# A nanobody against the ATP synthase epsilon chain

The target was the epsilon chain of ATP synthase, a subunit of the enzyme's central stalk.

Target sequence: MADTLKLEIVTPESKIYSEDVEMVTLPGSEGEAGIYPNHVPLMTQVQAGEIVVSRDGNEEIVAIGEGFAEVTGEHVAILTDNAANSGDIDEAAAEQAKAKAEQRLQEGGDISEDEARALNQAVLYSQAQIKAKRRKRG

The site lay mainly on strands of the target (M43, T44, Q45, G67, F68, E70, L79 and T80), with loop residues including S29, E66 and D81 and helical residues D114 and R117.

Starting nanobody: QLQLVESGGGLVQAGGSLRLSCTASGSTNAMGWFRQGPGKEREFVAVINFNGGSKHYVDSVKGRFTISRDNAKNTLYLQMNSLKSEDTAVYYCAAIEPQGSYFSYWGKGTRVTVSS

Structure prediction before any mutation:
Amino acid sequence: MADTLKLEIVTPESKIYSEDVEMVTLPGSEGEAGIYPNHVPLMTQVQAGEIVVSRDGNEEIVAIGEGFAEVTGEHVAILTDNAANSGDIDEAAAEQAKAKAEQRLQEGGDISEDEARALNQAVLYSQAQIKAKRRKRG
Amino acid sequence: QLQLVESGGGLVQAGGSLRLSCTASGSTNAMGWFRQGPGKEREFVAVINFNGGSKHYVDSVKGRFTISRDNAKNTLYLQMNSLKSEDTAVYYCAAIEPQGSYFSYWGKGTRVTVSS
């Protein structure tokens, strides 16, 4: 029986996380989902939010945008457009991005359903970045 | 029940191209292509979110395959270029319904054979 699973977090541009971990918590559309080694296979959507990783008795936080999680045996691949390790987050930039997305939503106008959904996901991703950075400091 | 119908599979020489289509009978939250080669487990190939158009591919097909969607026709496409013998498989269309979270609807598949 495996004690760890391989967690990979991948954007179209790069792989920003690749480690053997004890457990990962995903921001699922229906709430947080904990993935342990030997989890049954599934492929599911994830929301913008925080990935919480348990590794060697420590907790690591990665902010992600919306995407998919592929769970297969001893591997989890998170496929997302945006991801940032908490140590690499520029909190001021994340706050500015959040404010910009919120302003566009408040202005309304000719926002399509698709644009509104994308803006809401940008707000959630920015919030995840801010929360991840603050948790690292606290 | 959501119905998915694939088409476009066939025999093609290595280096060639094919375009797969999948028509859904109703609205979807996300769609994707999976494949199962001879003696292998089914694997993810490409997925697309309805709302943002974001697309993700398995590494072995990046730069060669392109997933796209025609929302007006409720049709998913997979453009497969520079095909290799390793791409030989039955290709399945799959979908997440609007209020679902995981791929629970599957087509019957379309066969792609890449000859050298």

All structures and binding effects described here were predicted, and none was measured. Numbering runs sequentially along each chain, without an antibody scheme, and every change was made in the binder.

## The target's helical edge

The first mutant changed F to V at position 50, where the phenylalanine had only grazed target D114 and R117. It ranked higher than the start and became the current lead. The valine made no lasting contact, and binder N49 lost its hydrogen bond to target Q45 and its packing against F68. The contacts did not explain the gain, though a bulky ring may have been awkward to accommodate here.

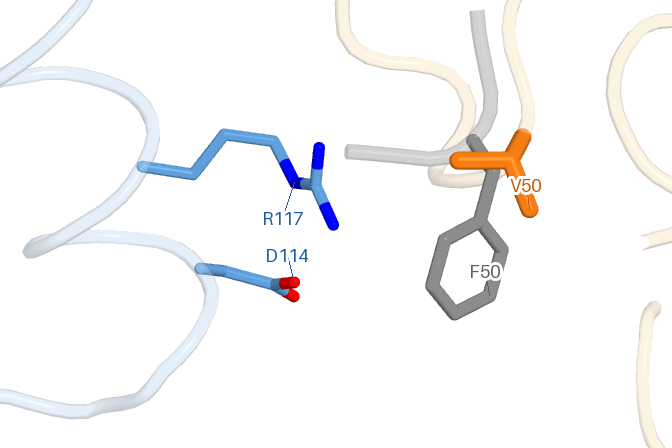
F to V at position 50 near target D114 and R117, with the old side chain in gray, the new in orange and target residues in blue. Each close-up shows one of several predicted models, with close polar atoms joined by dashes; a bond that most other predictions lack is treated as absent in the text.

## The strand face from target M43 to T80

The next mutant combined N to T at position 49, Y to F at position 102 and F to H at position 103. Binder N49 had brushed target E66 and F68, while Y102 had rested on target L42 and T44. Binder F103 had packed against target M43 and F68, with a backbone hydrogen bond to M43. The mutant ranked far lower, and no reliable pose emerged. A polar histidine may have suited that hydrophobic patch poorly, but its effect was not isolated.

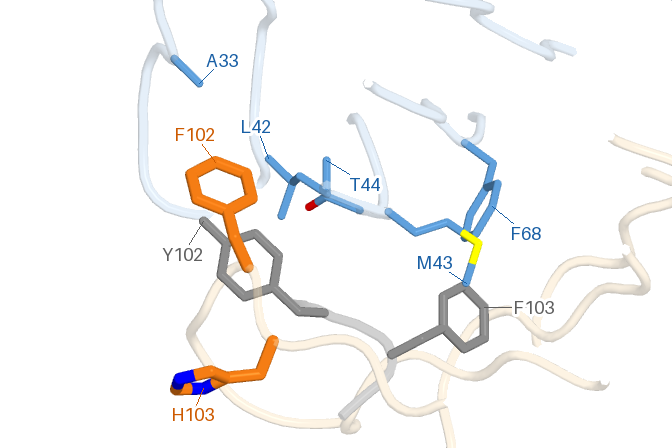
Y to F at position 102 and F to H at position 103, with target L42, M43, T44 and F68.

A lone change, F to W at position 103, enlarged the ring that lay against target M43 and F68. It was predicted to be strongly deleterious, leaving the binder's placement uncertain. Since tryptophan is also aromatic, the likely problem was size or shape.

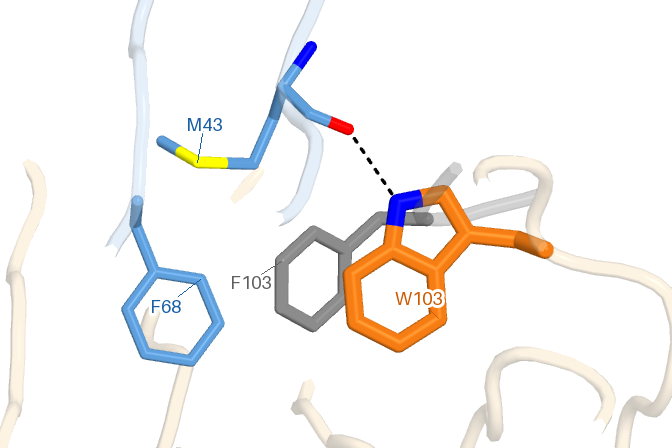
F to W at position 103, with target M43 and F68.

Changing H to L at position 56 replaced a ring that contacted target F68, L79 and T80. This mutant came out far behind in the prediction, without a dependable pose. Hydrophobicity alone was apparently insufficient, and histidine's flat shape or polar nitrogens may have mattered.

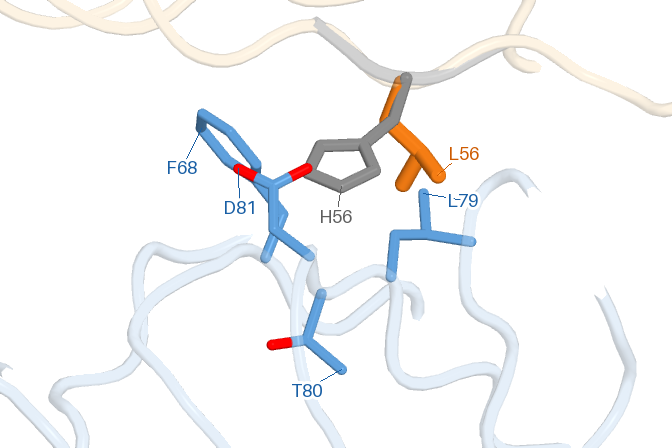
H to L at position 56, laid onto the earlier design's pose, with target F68, L79, T80 and D81.

Another mutant carried N to S at position 49, K to I at position 55 and H to Y at position 56. The asparagine had lightly touched target E66 and F68, the lysine had skimmed target D81, and the histidine had packed against target F68, L79 and T80. It ranked lower than the current lead. The serine still grazed F68, the isoleucine had no steady partner, and the tyrosine kept the histidine's packing while hydrogen bonding to the side chain and backbone of D81. Binder S54 lost its own bond to that aspartate, so the new bonds may have come at the expense of an existing one.

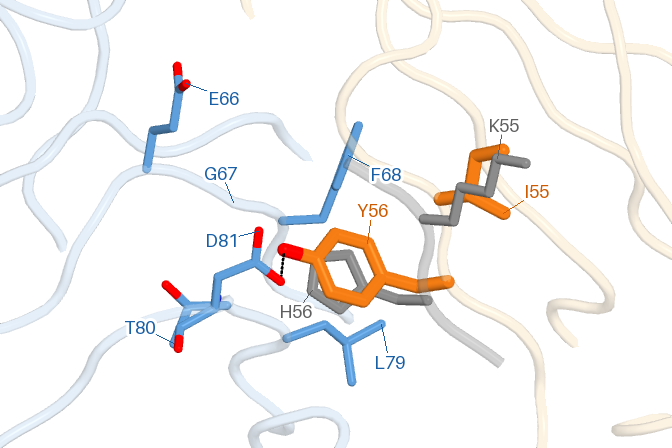
H to Y at position 56 and K to I at position 55, with target F68, L79, T80 and D81.

N to D at position 49, S to T at position 54 and Y to W at position 102 were tried together. The old residues had, respectively, brushed target E66 and F68, hydrogen bonded to D81, and leaned on L42 and T44. The combination ranked far lower and could not be placed with confidence. A negative charge near target E66 or extra bulk at either other position could have been responsible.

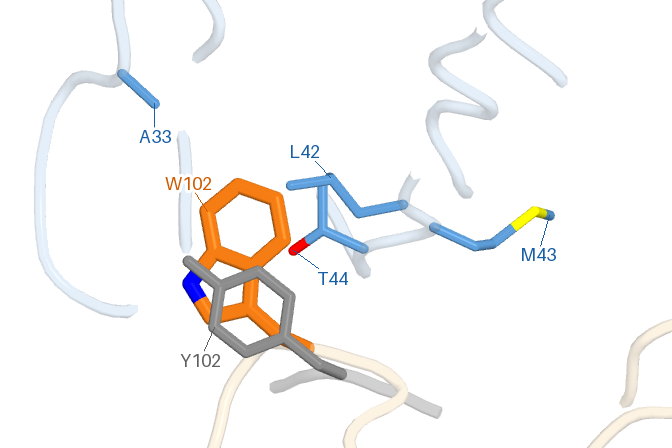
Y to W at position 102, with target A33, L42, M43 and T44.

## Target Q45 and the loops at S29 and D81

One mutant paired A to Y at position 30 with S to D at position 101. The alanine had sat against target Q45 and F68. The serine had hydrogen bonded to target S29 and, through its backbone, to T44 and Q45. The pair was predicted to be strongly deleterious, with no trustworthy pose. Crowding by tyrosine and a charge introduced among close hydrogen bonds were both plausible causes.

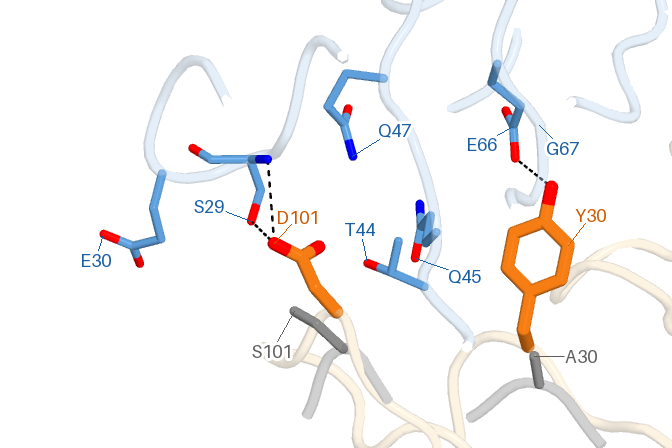
S to D at position 101 and A to Y at position 30, with target S29, E30, T44, Q45 and E66.

N to F at position 49 came with S to T at position 101, altering a faint contact with target E66 and F68 and the residue bonded to target S29, T44 and Q45. The prediction put this mutant far behind and gave no reliable arrangement. Either the new ring or threonine's extra methyl group may have lacked room.

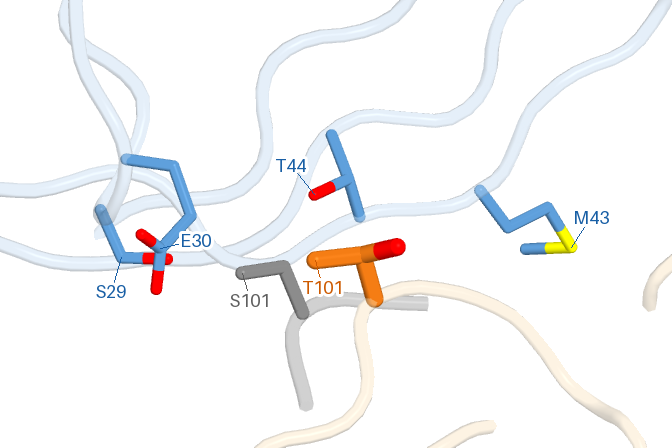
S to T at position 101, with target S29, E30, M43 and T44.

Next came A to F at position 30 and S to H at position 54. The alanine had contacted target Q45 and F68, and the serine had bonded to target D81. This mutant ranked far lower, and its pose was unresolved. Both changes put rings in place of small side chains, suggesting a steric cost at one or both.

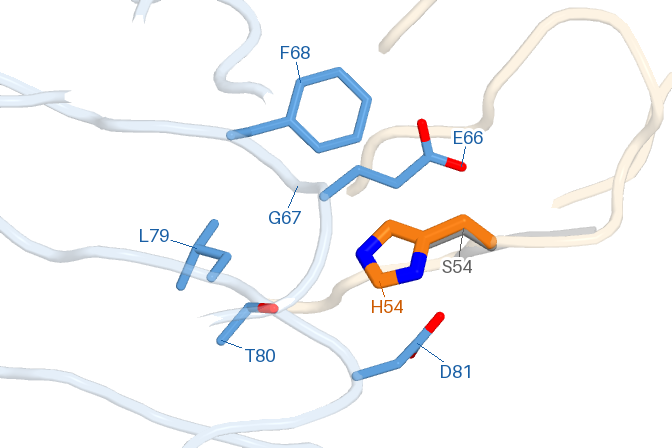
S to H at position 54, laid onto the earlier design's pose, with target G67, F68, T80 and D81.

S to G at position 101 and Y to R at position 102 changed neighbors, the first bonded to target S29, T44 and Q45 and the second packed against L42 and T44. Together they were predicted to be strongly deleterious. Glycine kept the backbone bonds to T44 and Q45 but lost the bond to S29, while arginine only grazed target M43. Loss of the serine hydroxyl, greater loop flexibility or a poorly suited arginine could each have contributed.

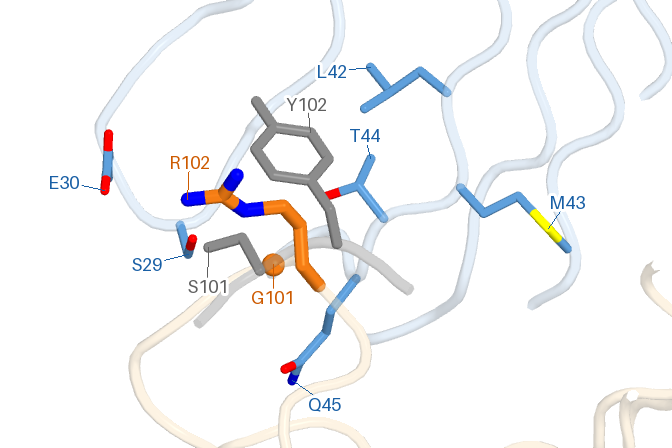
S to G at position 101 and Y to R at position 102, with target S29, L42, M43, T44 and Q45.

A further mutant joined A to I at position 30, G to V at position 53 and Y to H at position 102. The alanine had touched target Q45 and F68, the glycine had just reached D81, and the tyrosine had lain on L42 and T44. It came out far behind in the prediction, with no credible pose. The branched side chains may have been too large for the places they took.

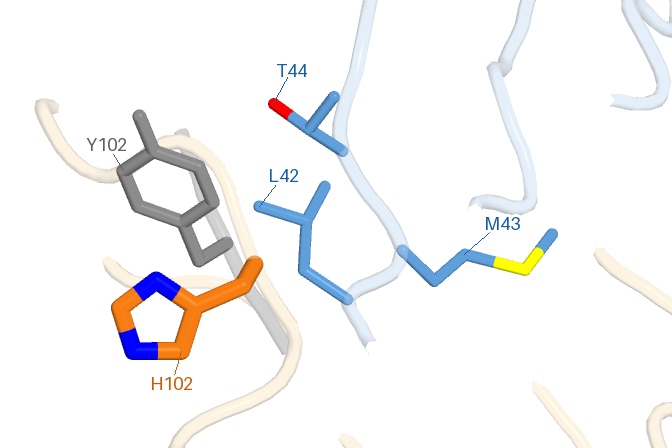
Y to H at position 102, laid onto the earlier design's pose, with target L42, M43 and T44.

## Target F68 and the surrounding rim

V to F at position 50 restored the starting residue, alongside H to Y at position 56. The valine had lacked a steady partner, and the histidine had rested on target F68, L79 and T80. The mutant ranked lower than the current lead. Phenylalanine found no lasting contact, while tyrosine kept the histidine's packing, reached target G67 and bonded to the backbone of D81. Binder N49 regained its bond to target Q45 and its packing on F68. These added contacts did not account for the decline.

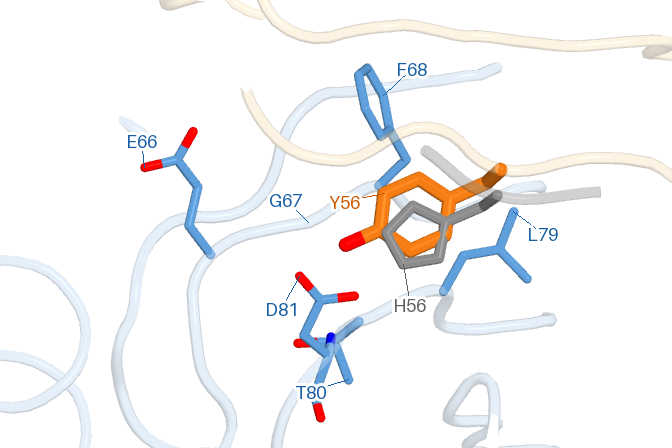
H to Y at position 56, with target G67, F68, L79, T80 and D81.

A to M at position 30, N to Y at position 51 and I to Y at position 96 were then combined. The alanine had packed against target Q45 and F68, the asparagine against D114, and the isoleucine against Q45. The set was predicted to be strongly deleterious and yielded no dependable pose. Every side chain grew, so crowding, perhaps around Q45, was a likely cause.

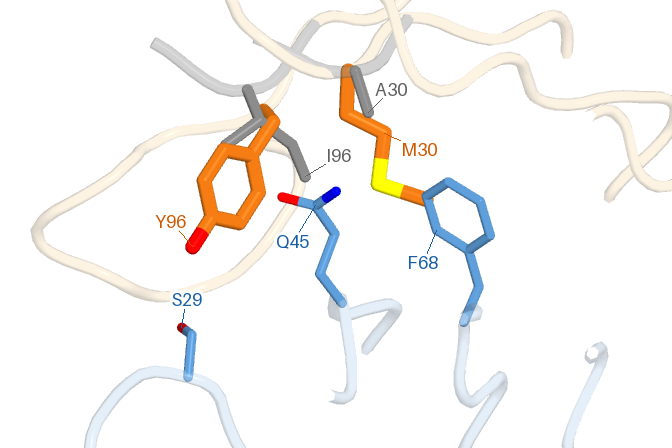
A to M at position 30 and I to Y at position 96, laid onto the earlier design's pose, with target S29, Q45 and F68.

The following mutant had N to T at position 29, V to Y at position 47 and Y to M at position 102. The asparagine had hydrogen bonded to target Q45, the valine had sat on M43 and F68, and the tyrosine had contacted L42 and T44. It ranked far lower, with its placement uncertain. A tyrosine at position 47 may have overfilled the hydrophobic center, although the other changes could not be excluded.

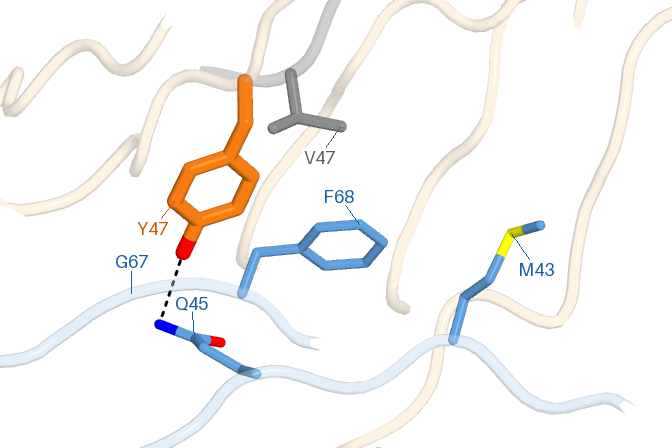
V to Y at position 47, with target M43, Q45, G67 and F68.

A to G at position 30 was paired with V to R at position 50. The alanine had packed against target Q45 and F68, and the valine had made no steady contact. This mutant came out ahead in the prediction, and both changes passed into the current lead. The glycine backbone hydrogen bonded to target Q45, binder N29 lost its bond to that residue, and the arginine had no stable partner. Removing the methyl group may have let the backbone approach Q45, or arginine may have complemented nearby acidic residues.

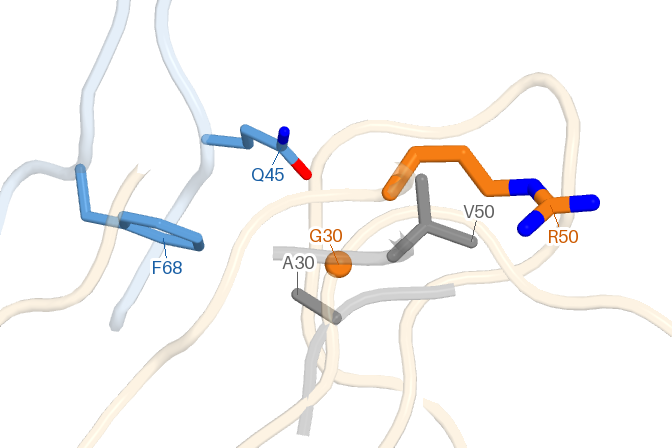
A to G at position 30 and V to R at position 50, with target Q45 and F68.

On that background came N to D at position 29, S to V at position 54 and Y to Q at position 102. The asparagine had by then only brushed target Q45, the serine had bonded to D81, and the tyrosine had packed against L42 and T44. The combination was predicted to be beneficial and became the current lead. Aspartate formed a salt bridge with target R117, valine nestled against G67, F68, L79, T80 and D81, and glutamine lightly touched T44.

Elsewhere, binder N49 regained packing on target F68, binder S101 added a bond to the backbone of target Q45, and binder H56 traded contact with target F68 for a hydrogen bond to E70. Binder F34 and F44 lost contact with target M43 and L79, respectively. The salt bridge and valine packing plausibly helped, but neither was tested alone.

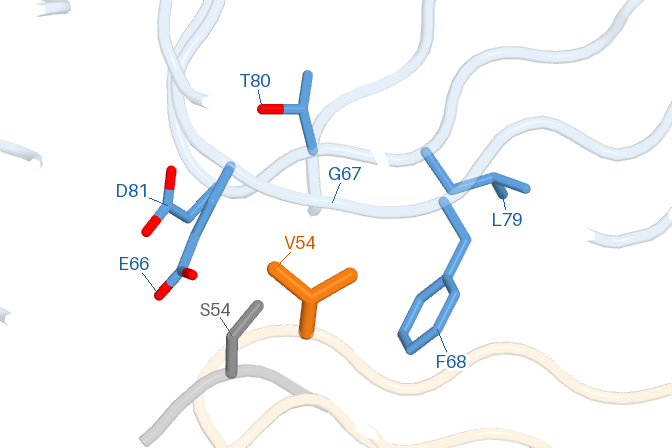
S to V at position 54, with target G67, F68, L79, T80 and D81.

Q to Y at position 102 returned tyrosine to a spot where glutamine had just reached target T44. It ranked lower, so glutamine stayed. The ring again packed against target L42 and T44, leaving the decline unexplained by contacts. Glutamine may have better suited the loop's shape or its exposure to water.

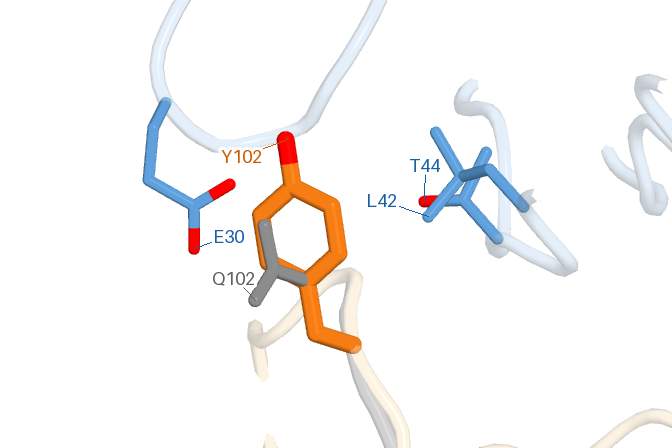
Q to Y at position 102, with target E30, L42 and T44.

## The interface as a whole

The best design carried D29, G30, R50, V54 and Q102, and it ranked far higher than the start, with a confidently predicted interface.

Final nanobody: QLQLVESGGGLVQAGGSLRLSCTASGSTDGMGWFRQGPGKEREFVAVINRNGGVKHYVDSVKGRFTISRDNAKNTLYLQMNSLKSEDTAVYYCAAIEPQGSQFSYWGKGTRVTVSS

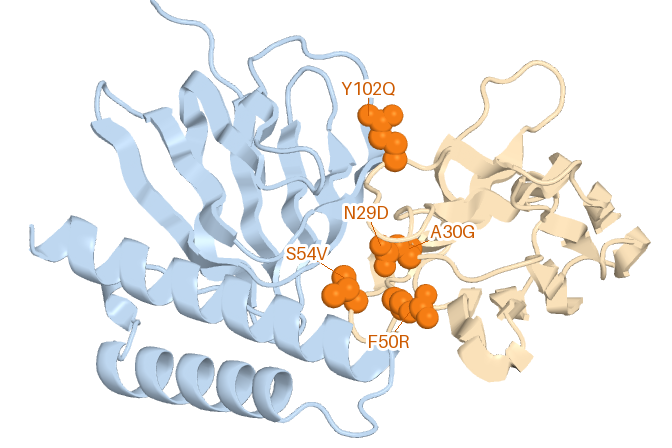
The final complex, with the target in pale blue, the binder in pale orange and side chains that differ from the start as orange spheres.

The predictions favored closely fitted hydrophobic cover for target M43 and F68, supplied by binder F44, V47 and F103 and extended toward target L79 and T80 by V54. Phenylalanine was strongly preferred to tryptophan at position 103, as was histidine to leucine at position 56. Both mutants with tyrosine at 56 also fell behind, though each carried other changes.

Around target S29, T44 and Q45, the favored design used small residues for hydrogen bonding: serine at position 101 and glycine at 30, with binder I96 packed against target Q45. At the helix it offered complementary charges, binder D29 to target R117 and binder R50 to target D114. That second salt bridge was less certain, since it was absent when the arginine was introduced, and R50 also lay near the like charge of target R117.

The predictions argued against enlarging position 30 or replacing binder S101, although that evidence came entirely from combined changes. They also favored glutamine over tyrosine at position 102 despite its lighter contact, a reason to avoid adding bulk merely to touch more of this target.